Side-chain preferences of a minibinder against a Lactobacillales DUF4145 domain

The surface covered by the binder is a largely helical face of a DUF4145 domain-containing protein from Lactobacillales, where aliphatic and aromatic side chains lie among scattered charges. The 94-residue minibinder lays its first two helices across this face. All structures here are computed, and all outcomes are judged from those models rather than measured.

Target sequence: LEQIAGVGYRKALEFLIKDYAISKNSEDEDKIKKMVLGKTIENYLNDFPKLQRLAKAATWIGNDETHYVRRHTNKDVHDMDAFIKSAAQFIAADYDADLADQFINGNNFMPTTN

Starting binder sequence: SRARLLARRFLVRLMAGLLDVAHDAAREEPPTPEEREGIVETMARVASAFRSSGDVEGFFREAERQLRELGRRFPRFREGVEELLALLREERAQ

The predicted pose of the binder on its target:
């Protein structure tokens, strides 16, 4: 398997985005795993347009295996990892909010014996 | 569960941190193809461990193993790997 820099970062972005989408849509796990990454971004990130745009930008750079983007835009693999890190920061903040929600709800929950 | 959400948040931070390890190690010279592949494989393996692990502790153990192997294989990454191992220990102590 070919491991050119942009291809490797594309795989990393794919893991990050798909794991996030699955975390919010666990019933779609098998579907998301098989889905083209661009479709995952389009279908599952609509609630966060800025994250969606960051993920699209990182995908576009990561797909530049022919060097067209690099030659014509001054964007390269280093710009891609900055976009991926920014996407990760958005996702981590959303998980922080989920953790805050769980703390609030956990303090209000009665223990269950179901 | 809360423990699962904490682990997922850590996974996201670990993914970003692995990119930082590669970037920081490559200040003067880009990573070799093998070094880049090592980072990507480590990211994939820790993500897989999270998805397949039945418990959060199993995920943390496998993530630690993968980080130590990365630093063993690639001396340029050792400092960054030790920083990530420190973050892992802090997360487990919560």
């Amino acid at each position: 398997l070919e491991q050119i820099a942009g291809v490797g970062y594309r795989k990393a972005l794919e893991f990050l985005i798909k794991d996030y989408a699955i975390s919010k849509n666990s019933e779609d796990e098998d579907k998301i795993k098989k889905m083209v990454l661009g479709k995952t971004i389009e279908n599952y990130l609509n609630d966060f347009p800025k994250l969606q745009r960051l993920a699209k930008a990182a995908t576009w750079i990561g797909n530049d295996e022919t060097h067209y983007v690099r030659r014509h835009t001054n964007k390269d693999v280093h710009d891609m990892d900055a976009f991926i890190k920014s996407a990760a920061q958005f996702i981590a903040a959303d998980y922080d909010a989920d953790l805050a929600d769980q703390f609030i709800n956990g303090n209000n929950f009665m223990p269950t014996t179901n | 569960s809360r423990a699962r959400l904490l682990a997922r948040r850590f996974l996201v931070r670990l993914m970003a941190g692995l990119l930082d390890v590669a970037h920081d190690a490559a200040r003067e010279e880009p990573p070799t193809p093998e070094e880049r592949e090592g980072i990507v494989e480590t990211m994939a393996r820790v993500a897989s461990a999270f998805r397949s692990s039945g418990d959060v502790e199993g995920f943390f153990r496998e993530a630690e193993r993968q980080l130590r192997e990365l630093g063993r294989r690639f001396p340029r990454f050792r400092e960054g790997v030790e920083e990530l191992l420190a973050l892992l220990r802090e997360e487990r102590a919560q």

Mutations always refer to the binder. Each variant is compared with its parent, the best design up to that point.

The first variant, S1T+R8K, alters a serine that grazes target Q102 and an arginine that forms a salt bridge with target D19 and rests against S23 and Y95. It underperforms severely in silico. No reliable complex emerges, and since both substitutions are conservative, the cause is unclear.

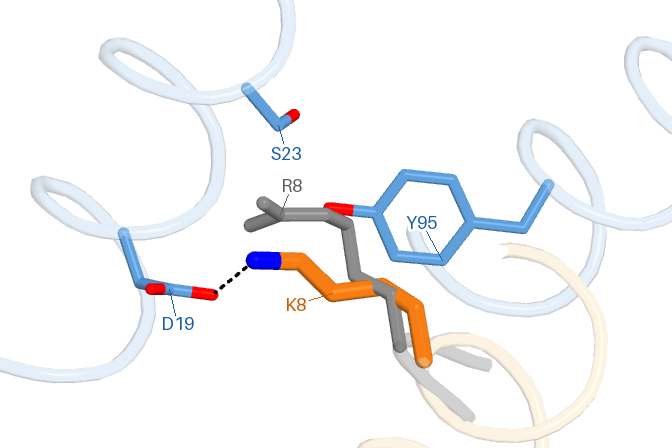
R8K beside target D19, S23 and Y95, with the old side chain gray, the new one orange and target residues blue. Each close-up shows one of several predicted models, with close polar atoms joined by dashes; a bond that most other predictions lack is treated as absent in the text.

L19F replaces a first-helix leucine lying against target Y9, I84 and K85. The variant is predicted to bind worse. The ring keeps those neighbors and adds target D81, so it may simply fit less comfortably than a branched aliphatic chain.

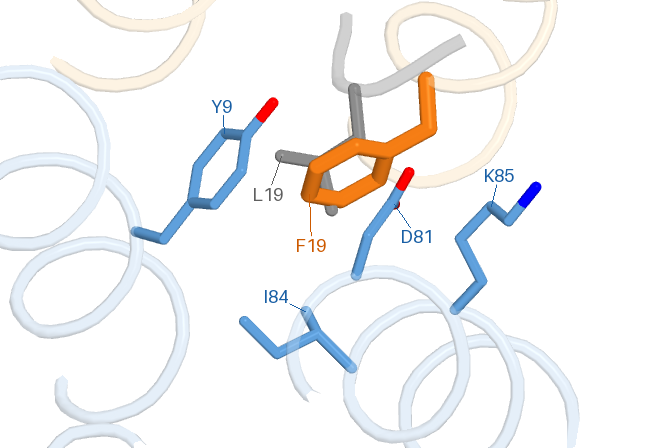
L19F among target Y9, D81, I84 and K85.

R8E+R36H reverses the charge paired with target D19 and changes a second-helix arginine that has no stable partner. Predicted binding is far worse, and the binder's placement becomes uncertain. Repulsion between the glutamate and D19 is plausible, although R36H may contribute.

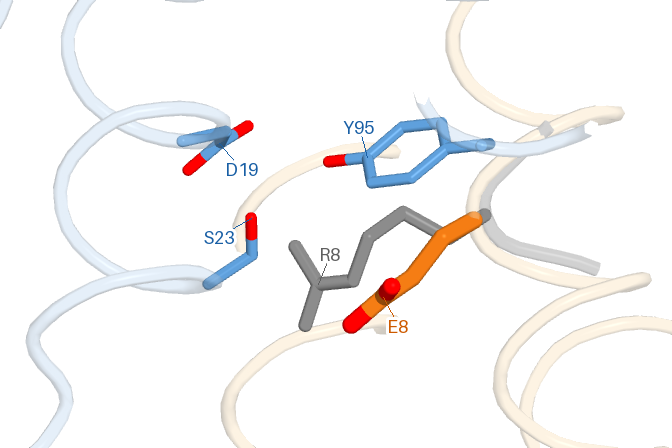
R8E with target D19, S23 and Y95.

In R51K+E82R, the first residue touches target F15 near the like-charged K33, while the second has no lasting target contact. This variant outperforms the parent in silico and takes its place. Binder K51 retains F15 without the close approach to K33, and binder M15 gains target A12. Binder R82 finds no partner, and these contacts do not establish which mutation helps.

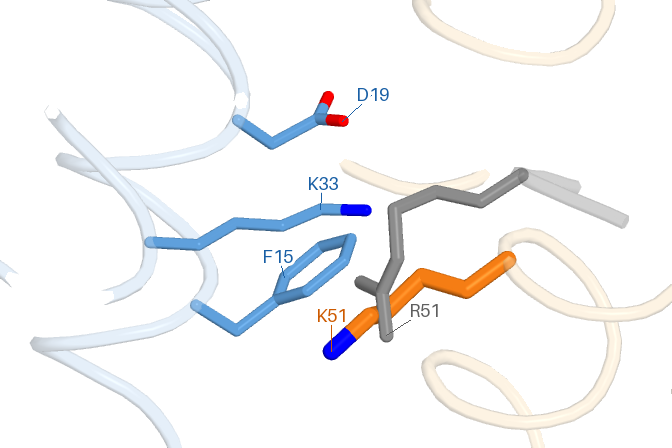
R51K near target F15, D19 and K33.

L5M+R9M+E37M changes a leucine against target Y95, D98 and L99, an arginine that covers target Y95 and L99 while pairing with D96, and a glutamate without steady contacts. It underperforms heavily in silico, giving no dependable structure of the complex. Methionine cannot form the D96 salt bridge, which may account for part of the loss.

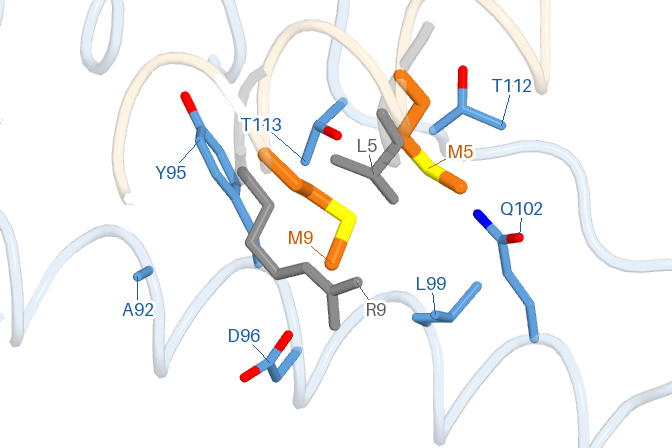
R9M and L5M near target Y95, D96, L99 and Q102.

V12A shortens a first-helix valine surrounded by target L16, A88, I91, A92 and Y95. It is predicted to bind better and becomes the parent. The alanine touches only A92, but binder R36 now pairs with target D81 and binder M43 reaches target A12, while binder M15 loses contacts. The smaller, helix-favoring residue may let the binder settle more comfortably.

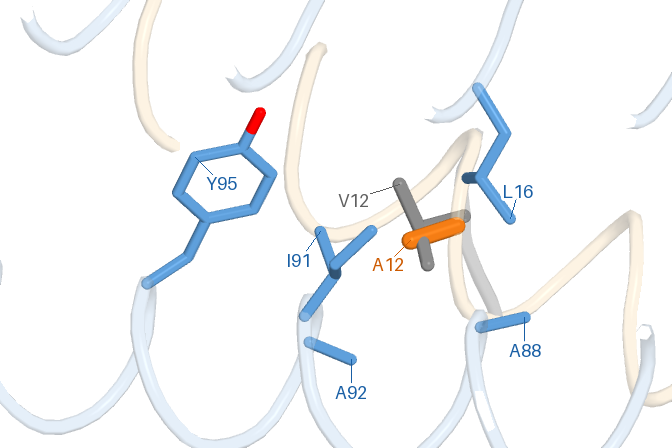
V12A among target L16, A88, I91, A92 and Y95.

R9E+L19Y replaces the arginine paired with target D96 and the leucine against target Y9, D81, I84 and K85. The variant is predicted to bind much worse. The glutamate sits beside the like-charged D96, whose salt bridge to binder R13 also disappears, and the tyrosine loses target Y9 and I84. Both repulsion and poorer packing could contribute.

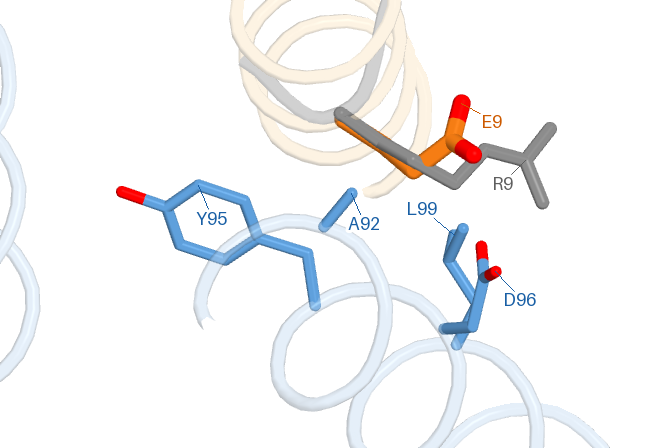
R9E beside target A92, Y95, D96 and L99.

A12V+F50R restores valine where alanine touches target A92 and replaces a second-helix phenylalanine that brushes target F15 and D19. It underperforms in silico. The valine regains its former neighbors and binder R50 pairs with D19. Undoing V12A could explain the decline, leaving the value of the new salt bridge unknown.

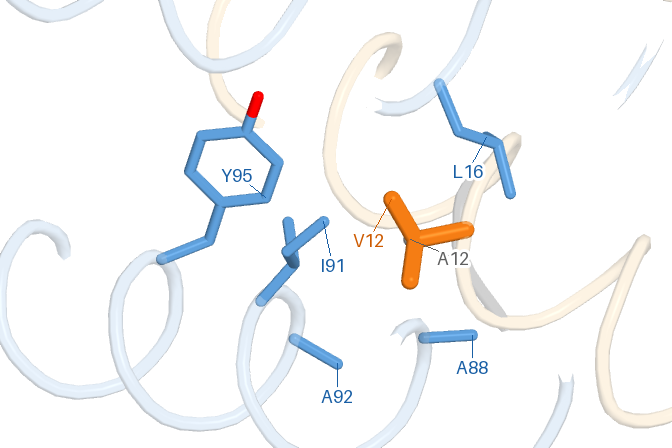
A12V with target L16, A88, I91, A92 and Y95.

K51E reverses the charge of the lysine resting on target F15. Predicted binding is essentially unchanged, and the parent stays. Glutamate keeps the contact, suggesting that the side chain's carbon stem matters more here than its charge.

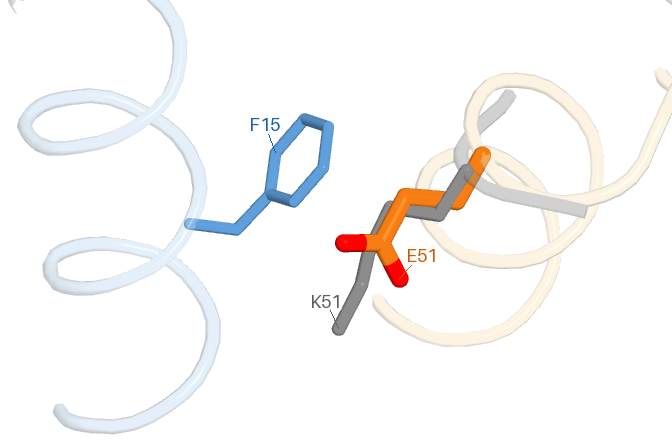
K51E against target F15.

R8N places a short, neutral amide where arginine meets target D19, S23 and Y95. This variant underperforms by a wide margin in silico. Only the Y95 contact survives, and although binder A12 gains target I91, that apparently cannot replace the reach and charge needed to pair with D19.

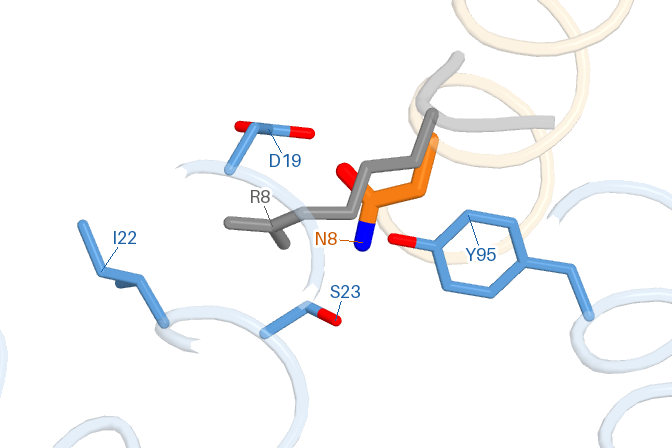
R8N near target D19, I22, S23 and Y95.

A12I+A47M+F50A enlarges alanines touching target A92 and F15, respectively, and removes the ring that skims target F15 and D19. The combination is predicted to bind far worse, with no trustworthy docking arrangement. Isoleucine may share valine's disadvantage, but the three effects cannot be separated.

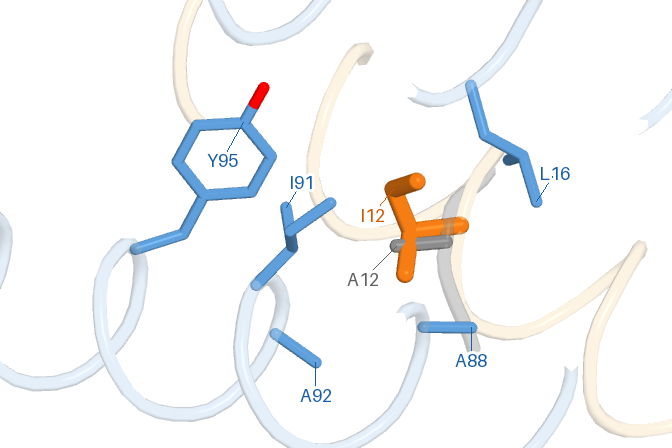
A12I among target L16, A88, I91, A92 and Y95.

R9V replaces only the arginine that lies along target A92, Y95 and L99 and pairs with D96. It underperforms sharply in silico. Valine still touches Y95, D96 and L99 but forms no salt bridge, so hydrophobic contact alone seems insufficient here.

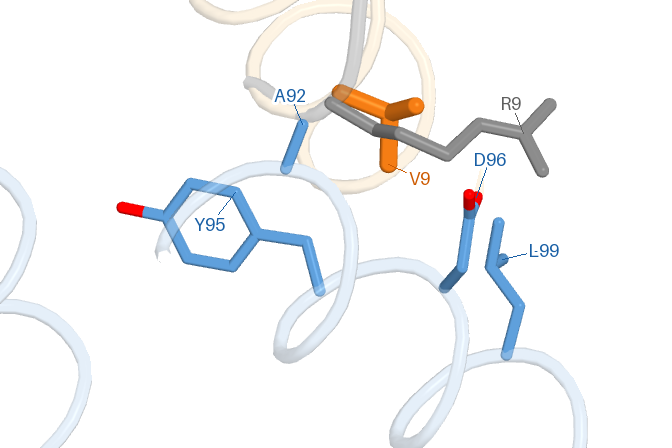
R9V with target A92, Y95, D96 and L99.

R8I+A12Y changes the partner of target D19 and the alanine against target A92. Predicted binding is again far worse, and the model cannot place the binder with confidence. Losing the positive charge fits the R8N result, leaving the tyrosine's role unresolved.

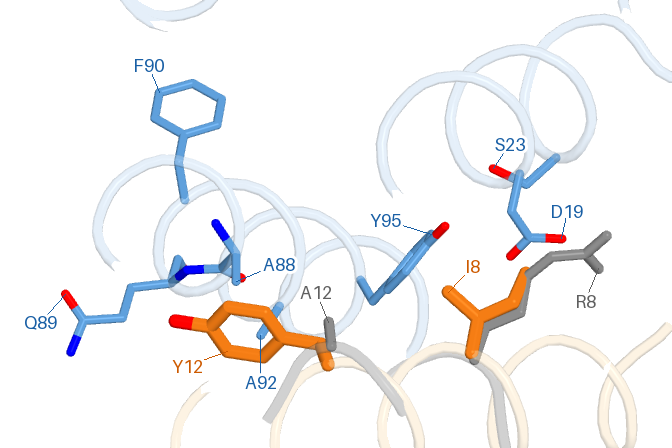
A12Y and R8I laid onto the parent's pose, near target D19, S23, A92 and Y95.

K51R returns arginine to the position touching target F15. It performs on a par with the parent in silico and is not retained. The contact persists, and this indifference suggests that the earlier R51K+E82R gain may owe something to E82R, though the background has since changed.

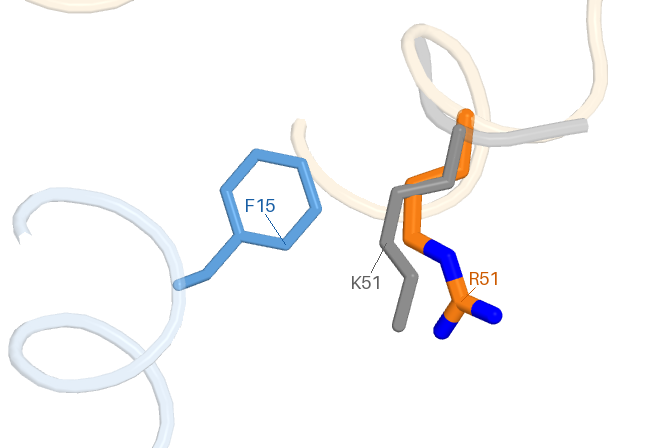
K51R against target F15.

A12Y+F50N+K51Y alters the alanine on target A92, the phenylalanine near target F15 and D19, and the lysine on F15. It is predicted to bind about as well as the parent, which is kept. Binder Y12 packs broadly and hydrogen-bonds to the backbone of target L16 and Y20. Binder N50 hydrogen-bonds to target D19, and binder Y51 extends to target I22 and K33. These gains may offset the loss of binder R8's salt bridge, and evidently a large residue can be accommodated at position 12.

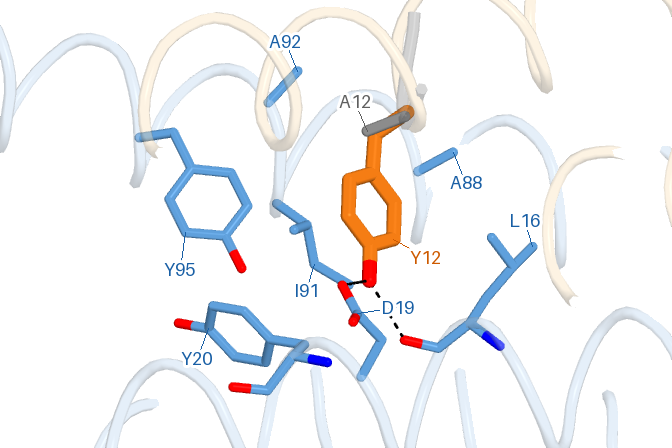
A12Y among target L16, D19, Y20, I91, A92 and Y95.

R8H+R13K+F50Y changes arginines paired with target D19 and D96, respectively, along with the ring at the edge of target F15 and D19. It underperforms in silico. Binder H8 hydrogen-bonds to target Y95 and the L16 backbone, binder Y50 hydrogen-bonds to D19, and binder K13 merely touches target A92. The new bonds probably do not make up for two lost salt bridges.

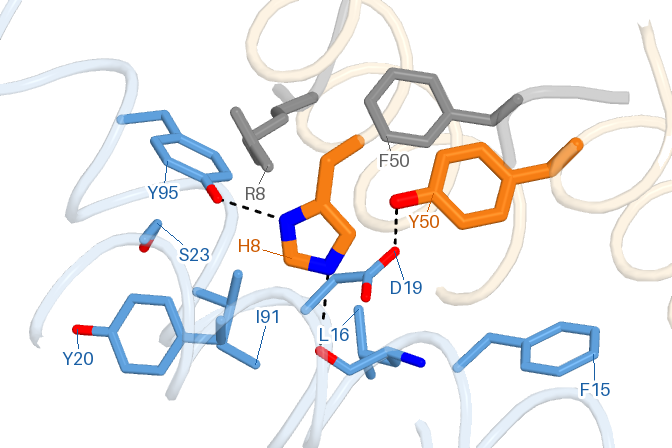
R8H and F50Y near target F15, L16, D19, Y20 and Y95.

R8Q+R9Q neutralizes the adjacent arginines paired with target D19 and D96. The variant is predicted to bind much worse. Both glutamines touch target Y95, and binder Q9 hydrogen-bonds to D96, but neutral amides appear to be poor substitutes for charged partners.

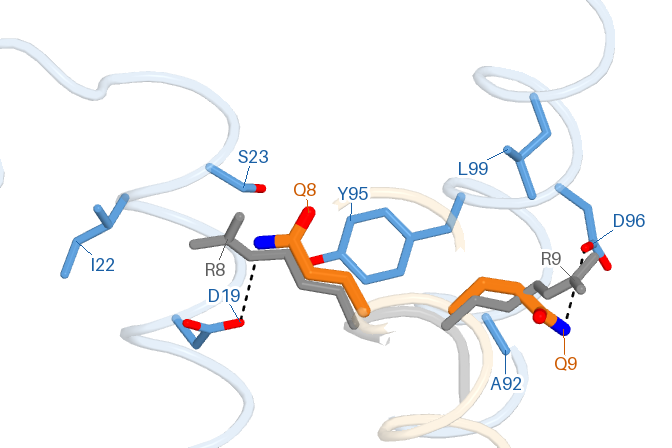
R8Q and R9Q beside target D19, Y95, D96 and L99.

A44V enlarges a second-helix alanine that has no persistent target contact in the parent. It outperforms that design in silico and is carried forward. The valine reaches target G8, plausibly filling space that the glycine's lack of a side chain leaves open.

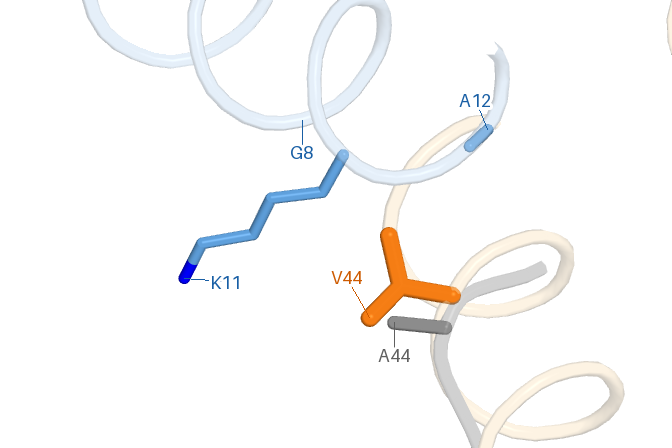
A44V near target G8, K11 and A12.

L6I+R8K+V40D changes a leucine on target L99, the arginine paired with target D19, and a second-helix valine against target G8 and Y9. The variant is predicted to bind better and is adopted. Isoleucine keeps L99, and lysine keeps the salt bridge, so R8K is tolerated in this setting. Binder D40 hydrogen-bonds to the backbone of target G6, G8 and Y9, probably capping the exposed amides at the start of a helix. That is an attractive explanation, but V40D is not tested alone.

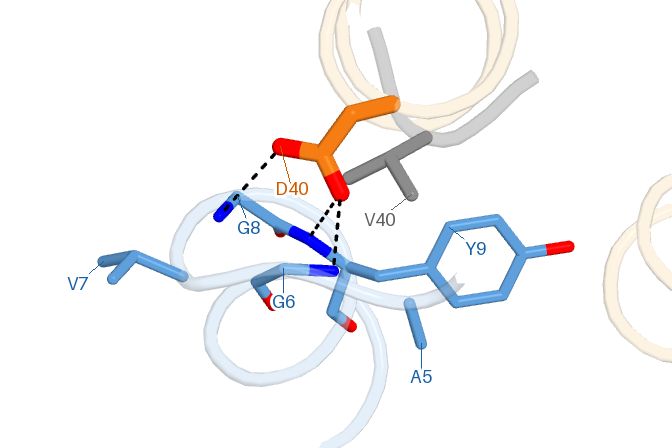
V40D beside target A5, G6, V7, G8 and Y9.

This design is the best overall. It carries L6I, R8K, V12A, V40D, A44V, R51K and E82R, has a confidently modelled interface, and is predicted to bind far better than the starting binder.

Final binder sequence: SRARLIAKRFLARLMAGLLDVAHDAAREEPPTPEEREGIDETMVRVASAFKSSGDVEGFFREAERQLRELGRRFPRFREGVRELLALLREERAQ

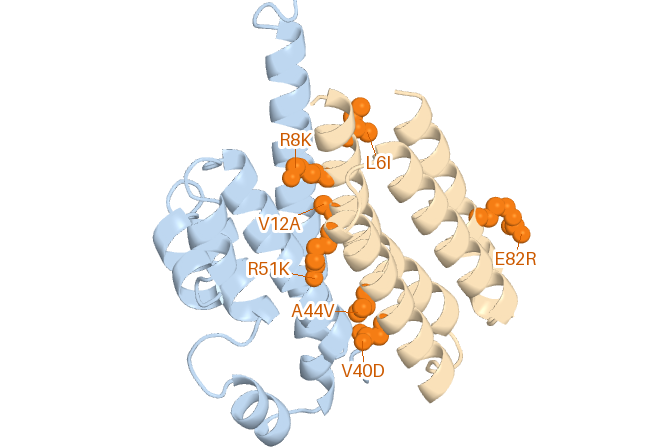
The final complex, with the target pale blue, the binder pale orange and side chains that differ from the start as orange spheres.

The predictions favor long, positively charged side chains facing the target's aspartates: arginine or lysine at binder position 8 for D19, and arginine at 9, supported by another at 13, for D96. Around these, aliphatic residues at binder positions 5 and 6 cover target L99, and methionine at 15 lies among target Y9, L16 and I84. Alanine is preferred to valine at binder position 12, and leucine to phenylalanine at 19. On the second helix, the models favor valine at 44 over target G8 and, less certainly, aspartate at 40 against the neighboring backbone, while position 51 accepts either charge. The changes to avoid are neutral or acidic replacements at binder positions 8 and 9, aromatic rings at 19, and probably beta-branched residues at 12.